Interviewer: The target is an HD domain-containing protein from Mycenaceae.

Target sequence: MSLATESHFLATIRTIDPHIDNSVVENMAANLQTRYSEPQRAYHTIEHVSFMLSALKTESTPPRGIIELAIWFHDCVYSPIKGSPWNEHESIHVWEEFVAETKSDEMIKLRAAVTSLIEATIDHAIPSSLPSPLETADVALLLDLDMSILGQPPSDYDRYAQGVRTEYAHYPDEEYRVGRTKVLQTFLARGKIFIGDGKEELETRARMNIQSEINRLKV

Starting minibinder: SSEAKKLIERLIALLKEKYGNSQLYSLLIKTRNNIDTADDHTRVKYRFRFKFRLRKVIMDDPDFPKEGLELLKQIIDIPYFKNAKFVPQIDKPH

Co-folded model of the target and the binder:
């Protein structure tokens, strides 16, 4: 069953601070469901959130709340037209407004950490300074979860790639092929796509999948 | 771009001693180094990053110099950045 439910979001928040007004948390949970159901989304749906939450549960026991929150909020504003970094900055804005609405000292203590996690997804890189209680391993884990679709079986990769194509429907085919190829080549040029330890098999599959897509795009 | 370069250099100078390790300082250096070659797409992205840094400074750093705030606001509104035409591009794998 999907972990990307309103009740799971509520549970994450209650673990951090059980005293937050239920209506504030319920309203945000409903708002997030609405955002992830938006018609422009084909890959960046509630299923993307569910995939990352499930993968986090496998990687970390118990999962850290700051990472769960970053997963929920990191794509909550998504416009393929506006692109990065506008999407991520606006997603951070939604997160920080929610923190203010909670009036919770416990949430305020976590605000900067979750903001830094979301911001790290812009350039897919660990920031030079990490606000408490954020640790390097948390950033590495979030970034690896965000990219783990790249290393999935080819049929899953192909569905993801088609989802991205659909979201970028405003591009004519030739412009999409050129731009998509350039981005994918940038990722292949990195020494490592995945930052964490023990990701060698995932890394190999991701590089194979990316190269296969580049070959299909033929620019 | 002469006016944009002057504003950026003034803010770099103001921030160098106490804010030299900050994300804003790094952004200023990168922007200065690319200012003569940046296309409209890049200028729009730099402007988004400056607007975000301004918001974070106001929210998180009550001791940030008032002159620095005013320079950053001027940078965001200068025609070099403000008039750059948005051109959608694919920037990330997803």
């Amino acid at each position: 069953m999907s972990l990307a439910t309103e009740s799971h979001f509520l549970a994450t928040i209650r673990t951090i601070d059980p005293h937050i007004d239920n209506s504030v948390v319920e309203n945000m949970a409903a708002n997030l469901q609405t955002r992830y159901s938006e018609p422009q989304r084909a890959y960046h749906t509630i299923e993307h959130v569910s995939f990352m939450l499930s993968a986090l549960k496998t990687e970390s026991t118990p999962p850290r709340g700051i990472i769960e929150l970053a997963i929920w909020f990191h794509d909550c504003v998504y416009s393929p037209i506006k692109g990065s970094p506008w999407n991520e900055h606006e997603s951070i804005h939604v997160w920080e407004e929610f923190v203010a609405e909670t009036k919770s000292d416990e949430m305020i203590k976590l605000r900067a950490a979750v903001t830094s996690l979301i911001e790290a997804t812009i350039d897919h890189a660990i920031p030079s300074s990490l606000p408490s209680p954020l640790e390097t391993a948390d950033v590495a884990l979030l970034l690896d979860l965000d990219m783990s679709i790249l290393g999935q079986p080819p049929s899953d990769y192909d569905r993801y790639a088609q989802g991205v194509r659909t979201e970028y429907a405003h591009y004519p085919d030739e412009e999409y092929r050129v731009g998509r190829t350039k981005v994918l080549q940038t990722f292949l040029a990195r020494g490592k796509i995945f930052i964490g330890d023990g990701k060698e098999e995932l890394e190999t599959r991701a590089r194979m999948n990316i190269q296969s897509e580049i070959n299909r795009l033929k620019v | 771009s002469s006016e944009a370069k002057k504003l950026i250099e003034r803010l770099i100078a103001l921030l160098k001693e106490k804010y030299g390790n900050s994300q804003l300082y790094s952004l200023l250096i990168k922007t200065r180094n690319n200012i003569d070659t940046a296309d409209d797409h890049t200028r729009v992205k730099y402007r988004f990053r400056f607007k975000f840094r301004l918001r974070k400074v106001i929210m998180d750093d009550p001791d940030f110099p008032k002159e620095g705030l005013e320079l950053l606001k001027q940078i965001i509104d200068i025609p070099y950045f403000k008039n750059a035409k948005f051109v959608p591009q694919i920037d990330k794998p997803h």

Designer: All the structures and binding outcomes here are computed predictions, not measurements.

Interviewer: The first round pairs R49Y with R53A in the binder's third helix. Is predicted binding an improvement or a regression?

Designer: A large regression. Binder Arg49 and Arg53 form salt bridges with the target's Asp123 and Glu119, respectively. Neither replacement is charged, and the variant has no reliable pose. Losing those bridges may be responsible, but I can't apportion the blame.

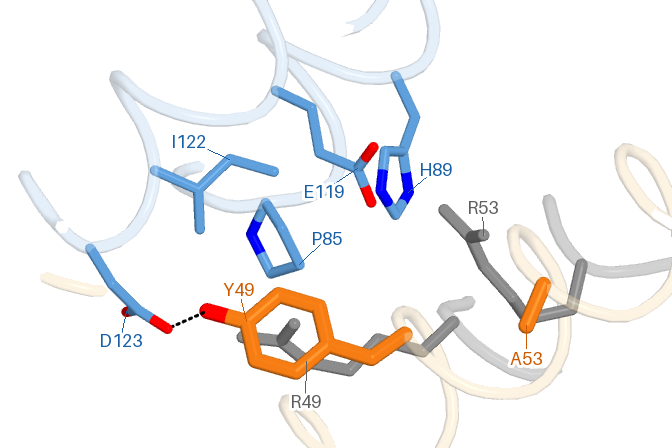
R49Y and R53A near target Glu119 and Asp123, with old side chains gray, new ones orange and target residues blue. In every panel, a dashed line is a polar contact in that particular model; the text counts only contacts that most of the models share.

Interviewer: Does F52Q, in the same helix, improve predicted binding?

Designer: No, it makes it far worse. Binder Phe52 lies against the target's His89, Ile92 and Glu119. With glutamine, the model can't place the binder confidently. A polar amide is probably a poor substitute for that nonpolar ring.

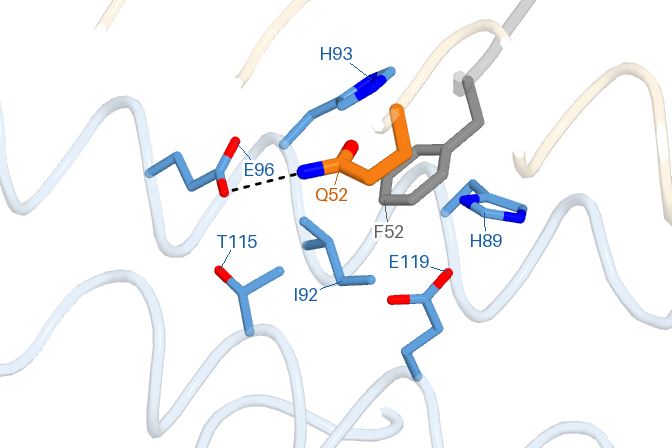
F52Q with target His89, Ile92 and Glu119.

Interviewer: Is F52W expected to enhance or reduce affinity?

Designer: To reduce it sharply, again without a dependable pose. Tryptophan is aromatic but bulkier, so I infer that this site needs phenylalanine's size and shape as well as its chemistry.

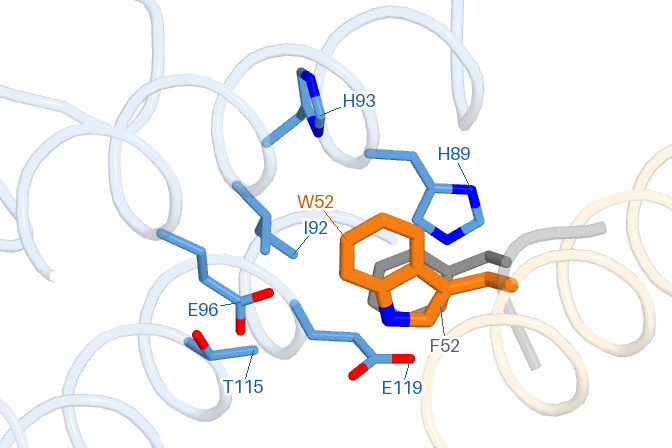
F52W beside target His89, Ile92 and Glu119.

Interviewer: Does K56Q, one turn along, reduce predicted binding?

Designer: No, it increases it. Binder Lys56 pairs with the target's Glu96 but sits near the target's positive Arg111. Neutral glutamine hydrogen-bonds to Glu96, plausibly keeping a partner while removing repulsion. Although the binder's tail loses contacts with target Arg180 and His44, this becomes the incumbent, the design later mutations build on.

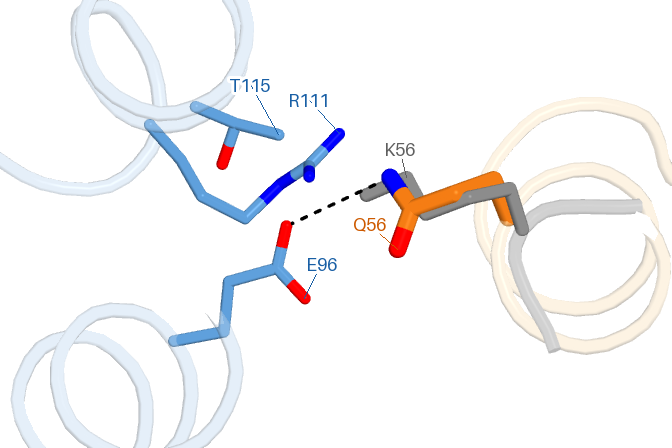
K56Q with target Glu96 and Arg111.

Interviewer: Give a verdict on neighboring R55M: is modelled binding tighter, looser or the same?

Designer: Much looser. Binder Arg55 rests against the target's His93, and in the starting design also bridges to target Glu96. Methionine offers length without charge, and no trustworthy pose emerges. Arginine's charged tip may matter here.

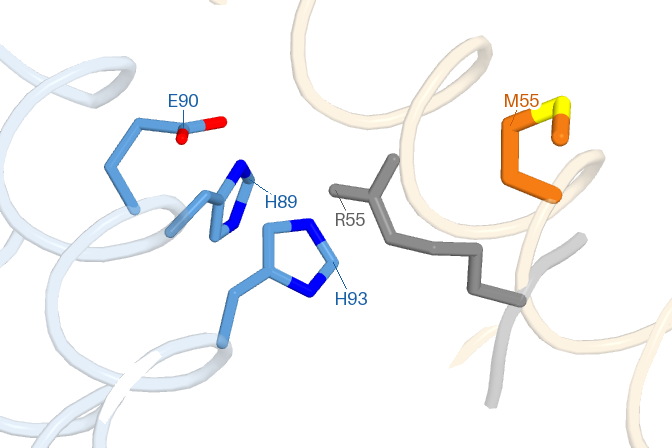
R55M near target His89 and His93.

Interviewer: Is predicted binding enhanced by I90E, in the binder's tail loop?

Designer: No, diminished. Binder Ile90 nestles among the target's Tyr168, Tyr171, Tyr176 and Gly179. Glutamate keeps Tyr168, reaches target Val183 and forms a salt bridge with target Arg180, but leaves the rest. The new bridge apparently can't repay the lost nonpolar packing.

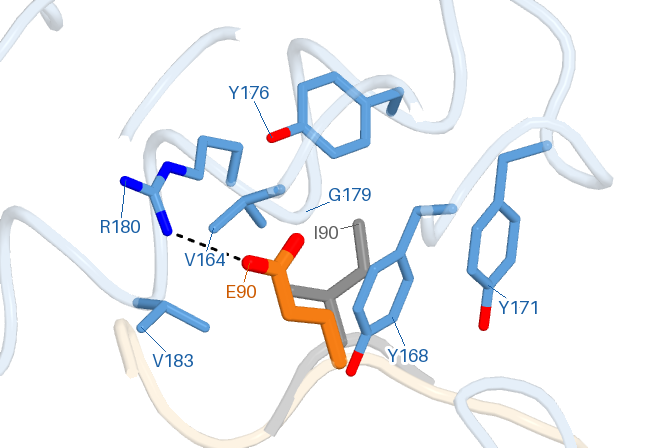
I90E among target Tyr168, Tyr171, Tyr176 and Arg180.

Interviewer: Is R49H a predicted improvement or regression over the incumbent?

Designer: Neither; it performs on par. The binder gives up its salt bridge to target Asp123, while the histidine settles against target Pro85 and His89. That bridge seems replaceable, but the incumbent keeps arginine.

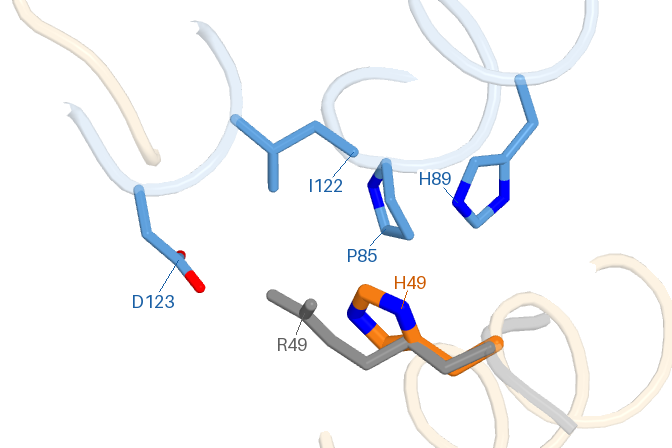
R49H with target Pro85, His89 and Asp123.

Interviewer: Does P93W, in the tail, improve predicted binding?

Designer: No, it's roughly neutral, so proline stays. Binder Pro93 touches the target's Met147, Val183 and Phe187. Tryptophan leaves Val183 but adds target neighbors including His124, Ile149 and Leu150, and the backbone hydrogen bonds to target Tyr160 and Arg180 persist. Meanwhile binder His94 loses target Asp146 and Met147 while regaining His44, so gains and losses may cancel.

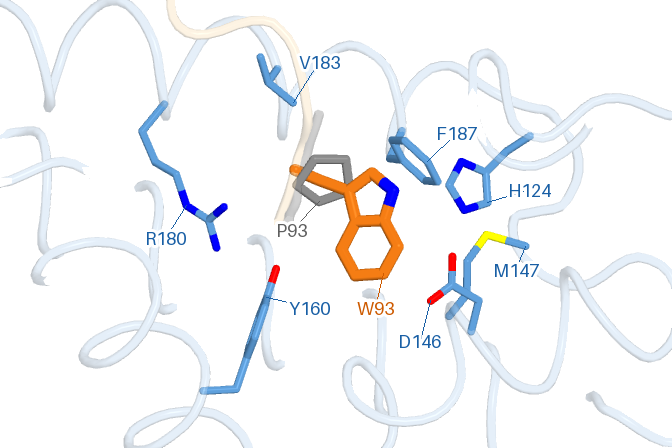
P93W near target His124, Met147, Tyr160 and Phe187.

Interviewer: Are R55N and M59R, together in the third helix, expected to enhance or reduce affinity?

Designer: To reduce it greatly. Binder Asn55 loses arginine's contact with target His93 and finds no stable partner. Binder Met59 lies against target Glu96 and Arg111; arginine there bridges to Glu96 but brings positive charge near Arg111. Binder Gln56 also loses its bond to Glu96, and new contacts farther away don't compensate. Either mutation could be responsible.

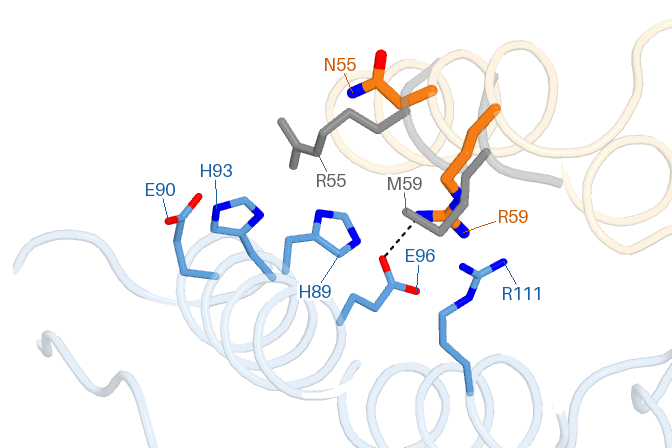
M59R and R55N with target His93, Glu96 and Arg111.

Interviewer: Does Q23S, in the second helix, with H94N at the tail's tip, reduce predicted binding?

Designer: No, it holds, and the incumbent stays. Binder Gln23 only grazes target Glu119, and serine has no lasting contact. Binder His94 sits against the target's Tyr43, His44, Met147 and Tyr160 and hydrogen-bonds to Asp146's backbone. Asparagine keeps that bond and Met147, and hydrogen-bonds to Tyr160, perhaps offsetting the lost ring contacts.

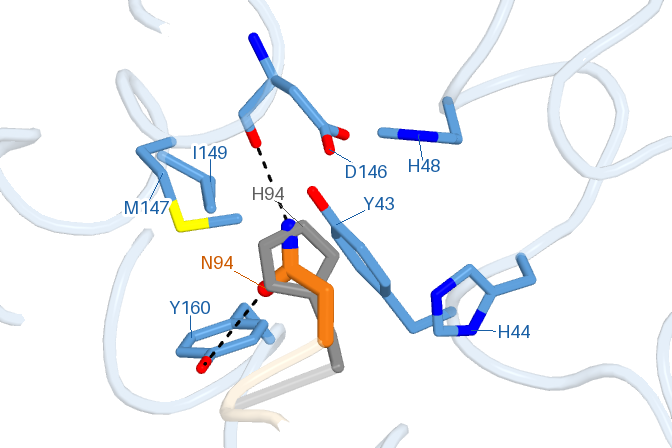
H94N near target Tyr43, Asp146, Met147 and Tyr160.

Interviewer: What about K92R with H94D in the tail: tighter, looser or the same in the model?

Designer: Looser. Binder Lys92 touches target Ser84, bridges to Glu88 and hydrogen-bonds to Thr121's backbone. Arginine keeps the charge but loses these partners, only brushing others. Binder Asp94 makes a backbone hydrogen bond to target His44 but puts negative charge beside target Asp146. Both changes look unfavorable, though neither is tested alone.

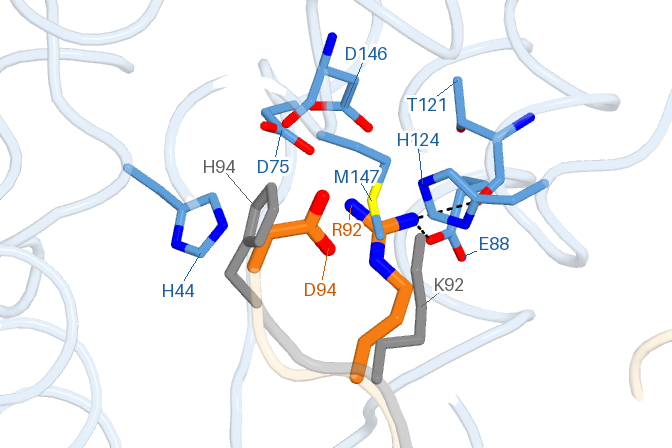
H94D and K92R with target His44, Glu88, Thr121 and Asp146.

Interviewer: Is predicted binding enhanced by D60M, in the third helix?

Designer: No, greatly diminished. Binder Asp60 forms a salt bridge with target Arg111. Methionine still touches that arginine but can't complement its charge, and neighboring binder Met59 loses target Glu96 and Arg111. The bridge probably secures this end of the helix.

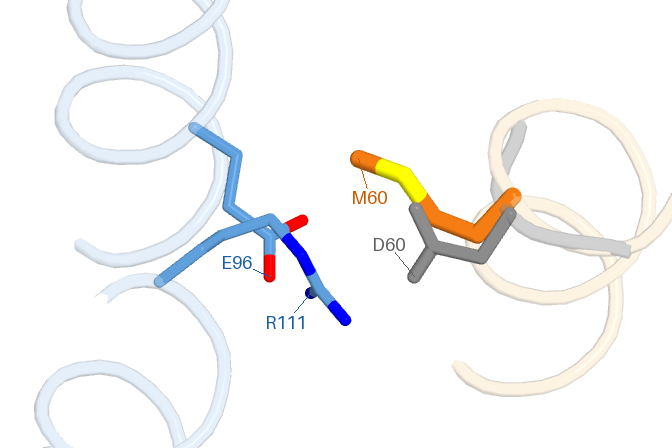
D60M near target Glu96 and Arg111, with the old binder laid onto the new pose.

Interviewer: Is R55H a predicted improvement or regression?

Designer: A regression. The binder's contact with target His93 disappears, and histidine only skims target Glu96. Together with the methionine and asparagine variants, this suggests the position needs both reach and positive charge.

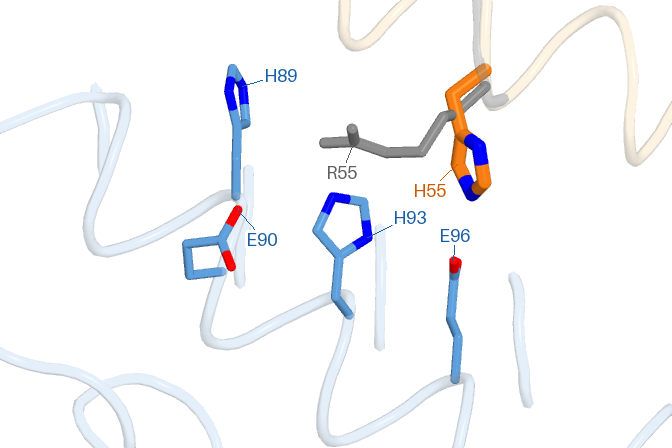
R55H beside target His93 and Glu96.

Interviewer: Does R49Y combined with I90V improve predicted binding?

Designer: No, it makes it worse. Binder Tyr49 trades the bridge to target Asp123 for contact with target Pro85 and His89, as histidine does without penalty. Binder Val90, though smaller, keeps isoleucine's neighbors and adds target Arg180, while binder Pro93 loses target Met147. These contacts don't clearly explain the decline or assign it to either mutation.

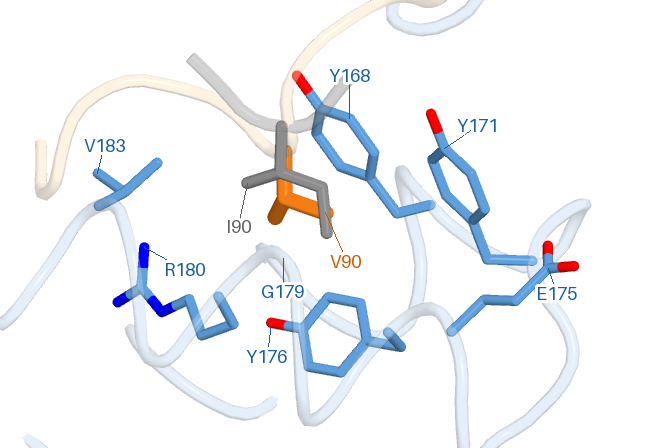
I90V among target Tyr168, Tyr171, Tyr176 and Arg180.

Interviewer: Is R53W with H94N expected to enhance or reduce affinity?

Designer: To enhance it, and both enter the incumbent. Binder Trp53 lies against target Glu119, and binder Arg49 takes over the salt bridge to it. Binder Asn94 keeps target Tyr43, Tyr160 and the bond to Asp146's backbone. Binder Asn21 and Gln23 also engage the target's loop at Ser128 and Pro127, respectively. The earlier neutral pairing with H94N hints that tryptophan contributes, but neither mutation is isolated.

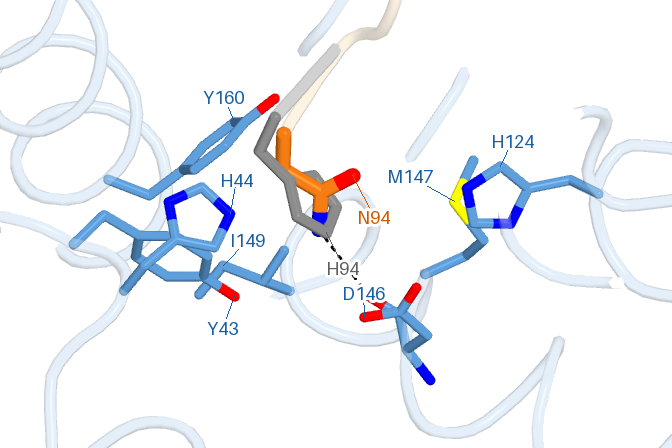
H94N with target Tyr43, Asp146 and Tyr160.

Interviewer: Does F48L, in the third helix, reduce predicted binding?

Designer: No, it increases it, and leucine joins the incumbent. Both side chains touch the target's Pro85 and Trp86, and binder Arg55 loses a hydrogen bond to target His93, so the contacts don't explain the gain. The smaller, branched side chain may simply fit better.

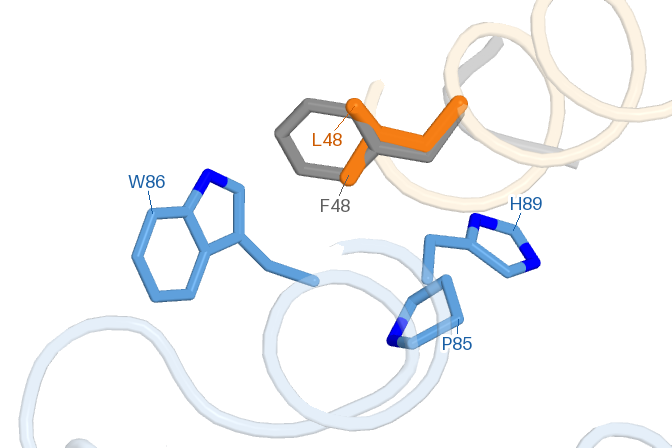
F48L against target Pro85 and Trp86.

Interviewer: And L48M: is modelled binding tighter, looser or the same?

Designer: About the same, so leucine stays. Methionine covers the same target Pro85 and Trp86, suggesting that either medium-sized nonpolar side chain suits this patch.

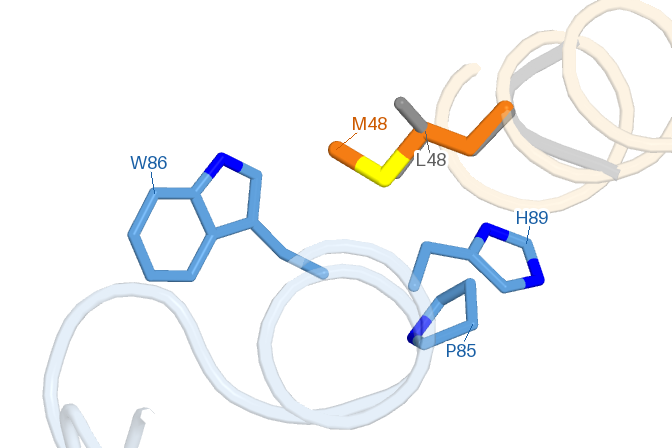
L48M against target Pro85 and Trp86.

Interviewer: Which design comes out best overall?

Designer: The one carrying F48L, R53W, K56Q and H94N. It is predicted to bind far better than the start, with a confidently modelled interface.

Final sequence: SSEAKKLIERLIALLKEKYGNSQLYSLLIKTRNNIDTADDHTRVKYRLRFKFWLRQVIMDDPDFPKEGLELLKQIIDIPYFKNAKFVPQIDKPN

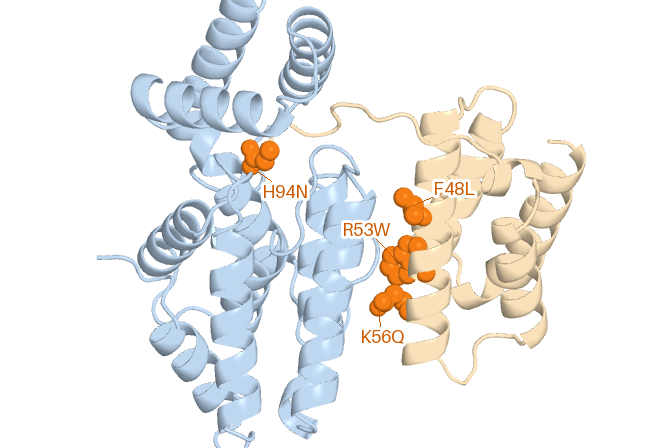
The whole final complex, with the target pale blue, the binder pale orange and side chains that differ from the start as orange spheres.

Interviewer: What does this target want from a binder?

Designer: The predictions favor an interface carried by the third helix and the tail. On the helix, they favor leucine or methionine at 48 against target Pro85 and Trp86, and phenylalanine at 52 against target His89 and Ile92. Around target His93, Glu96 and Arg111, they favor arginine at 55, neutral glutamine at 56 and aspartate at 60. Tryptophan at 53 suits target Glu119, at least with binder Arg49 supplying the charge and Asn94 present.

In the tail, they favor isoleucine at 90 among the target's tyrosines and, less certainly, lysine at 92 for target Glu88. Position 93 accepts proline or tryptophan with its backbone bonds intact, and 94 accepts histidine or asparagine.

They disfavor a polar or oversized residue at 52, a shorter or uncharged one at 55, losing the charge at 60 and adding one at 90. Like charges near target Arg111 or Asp146 also look best avoided.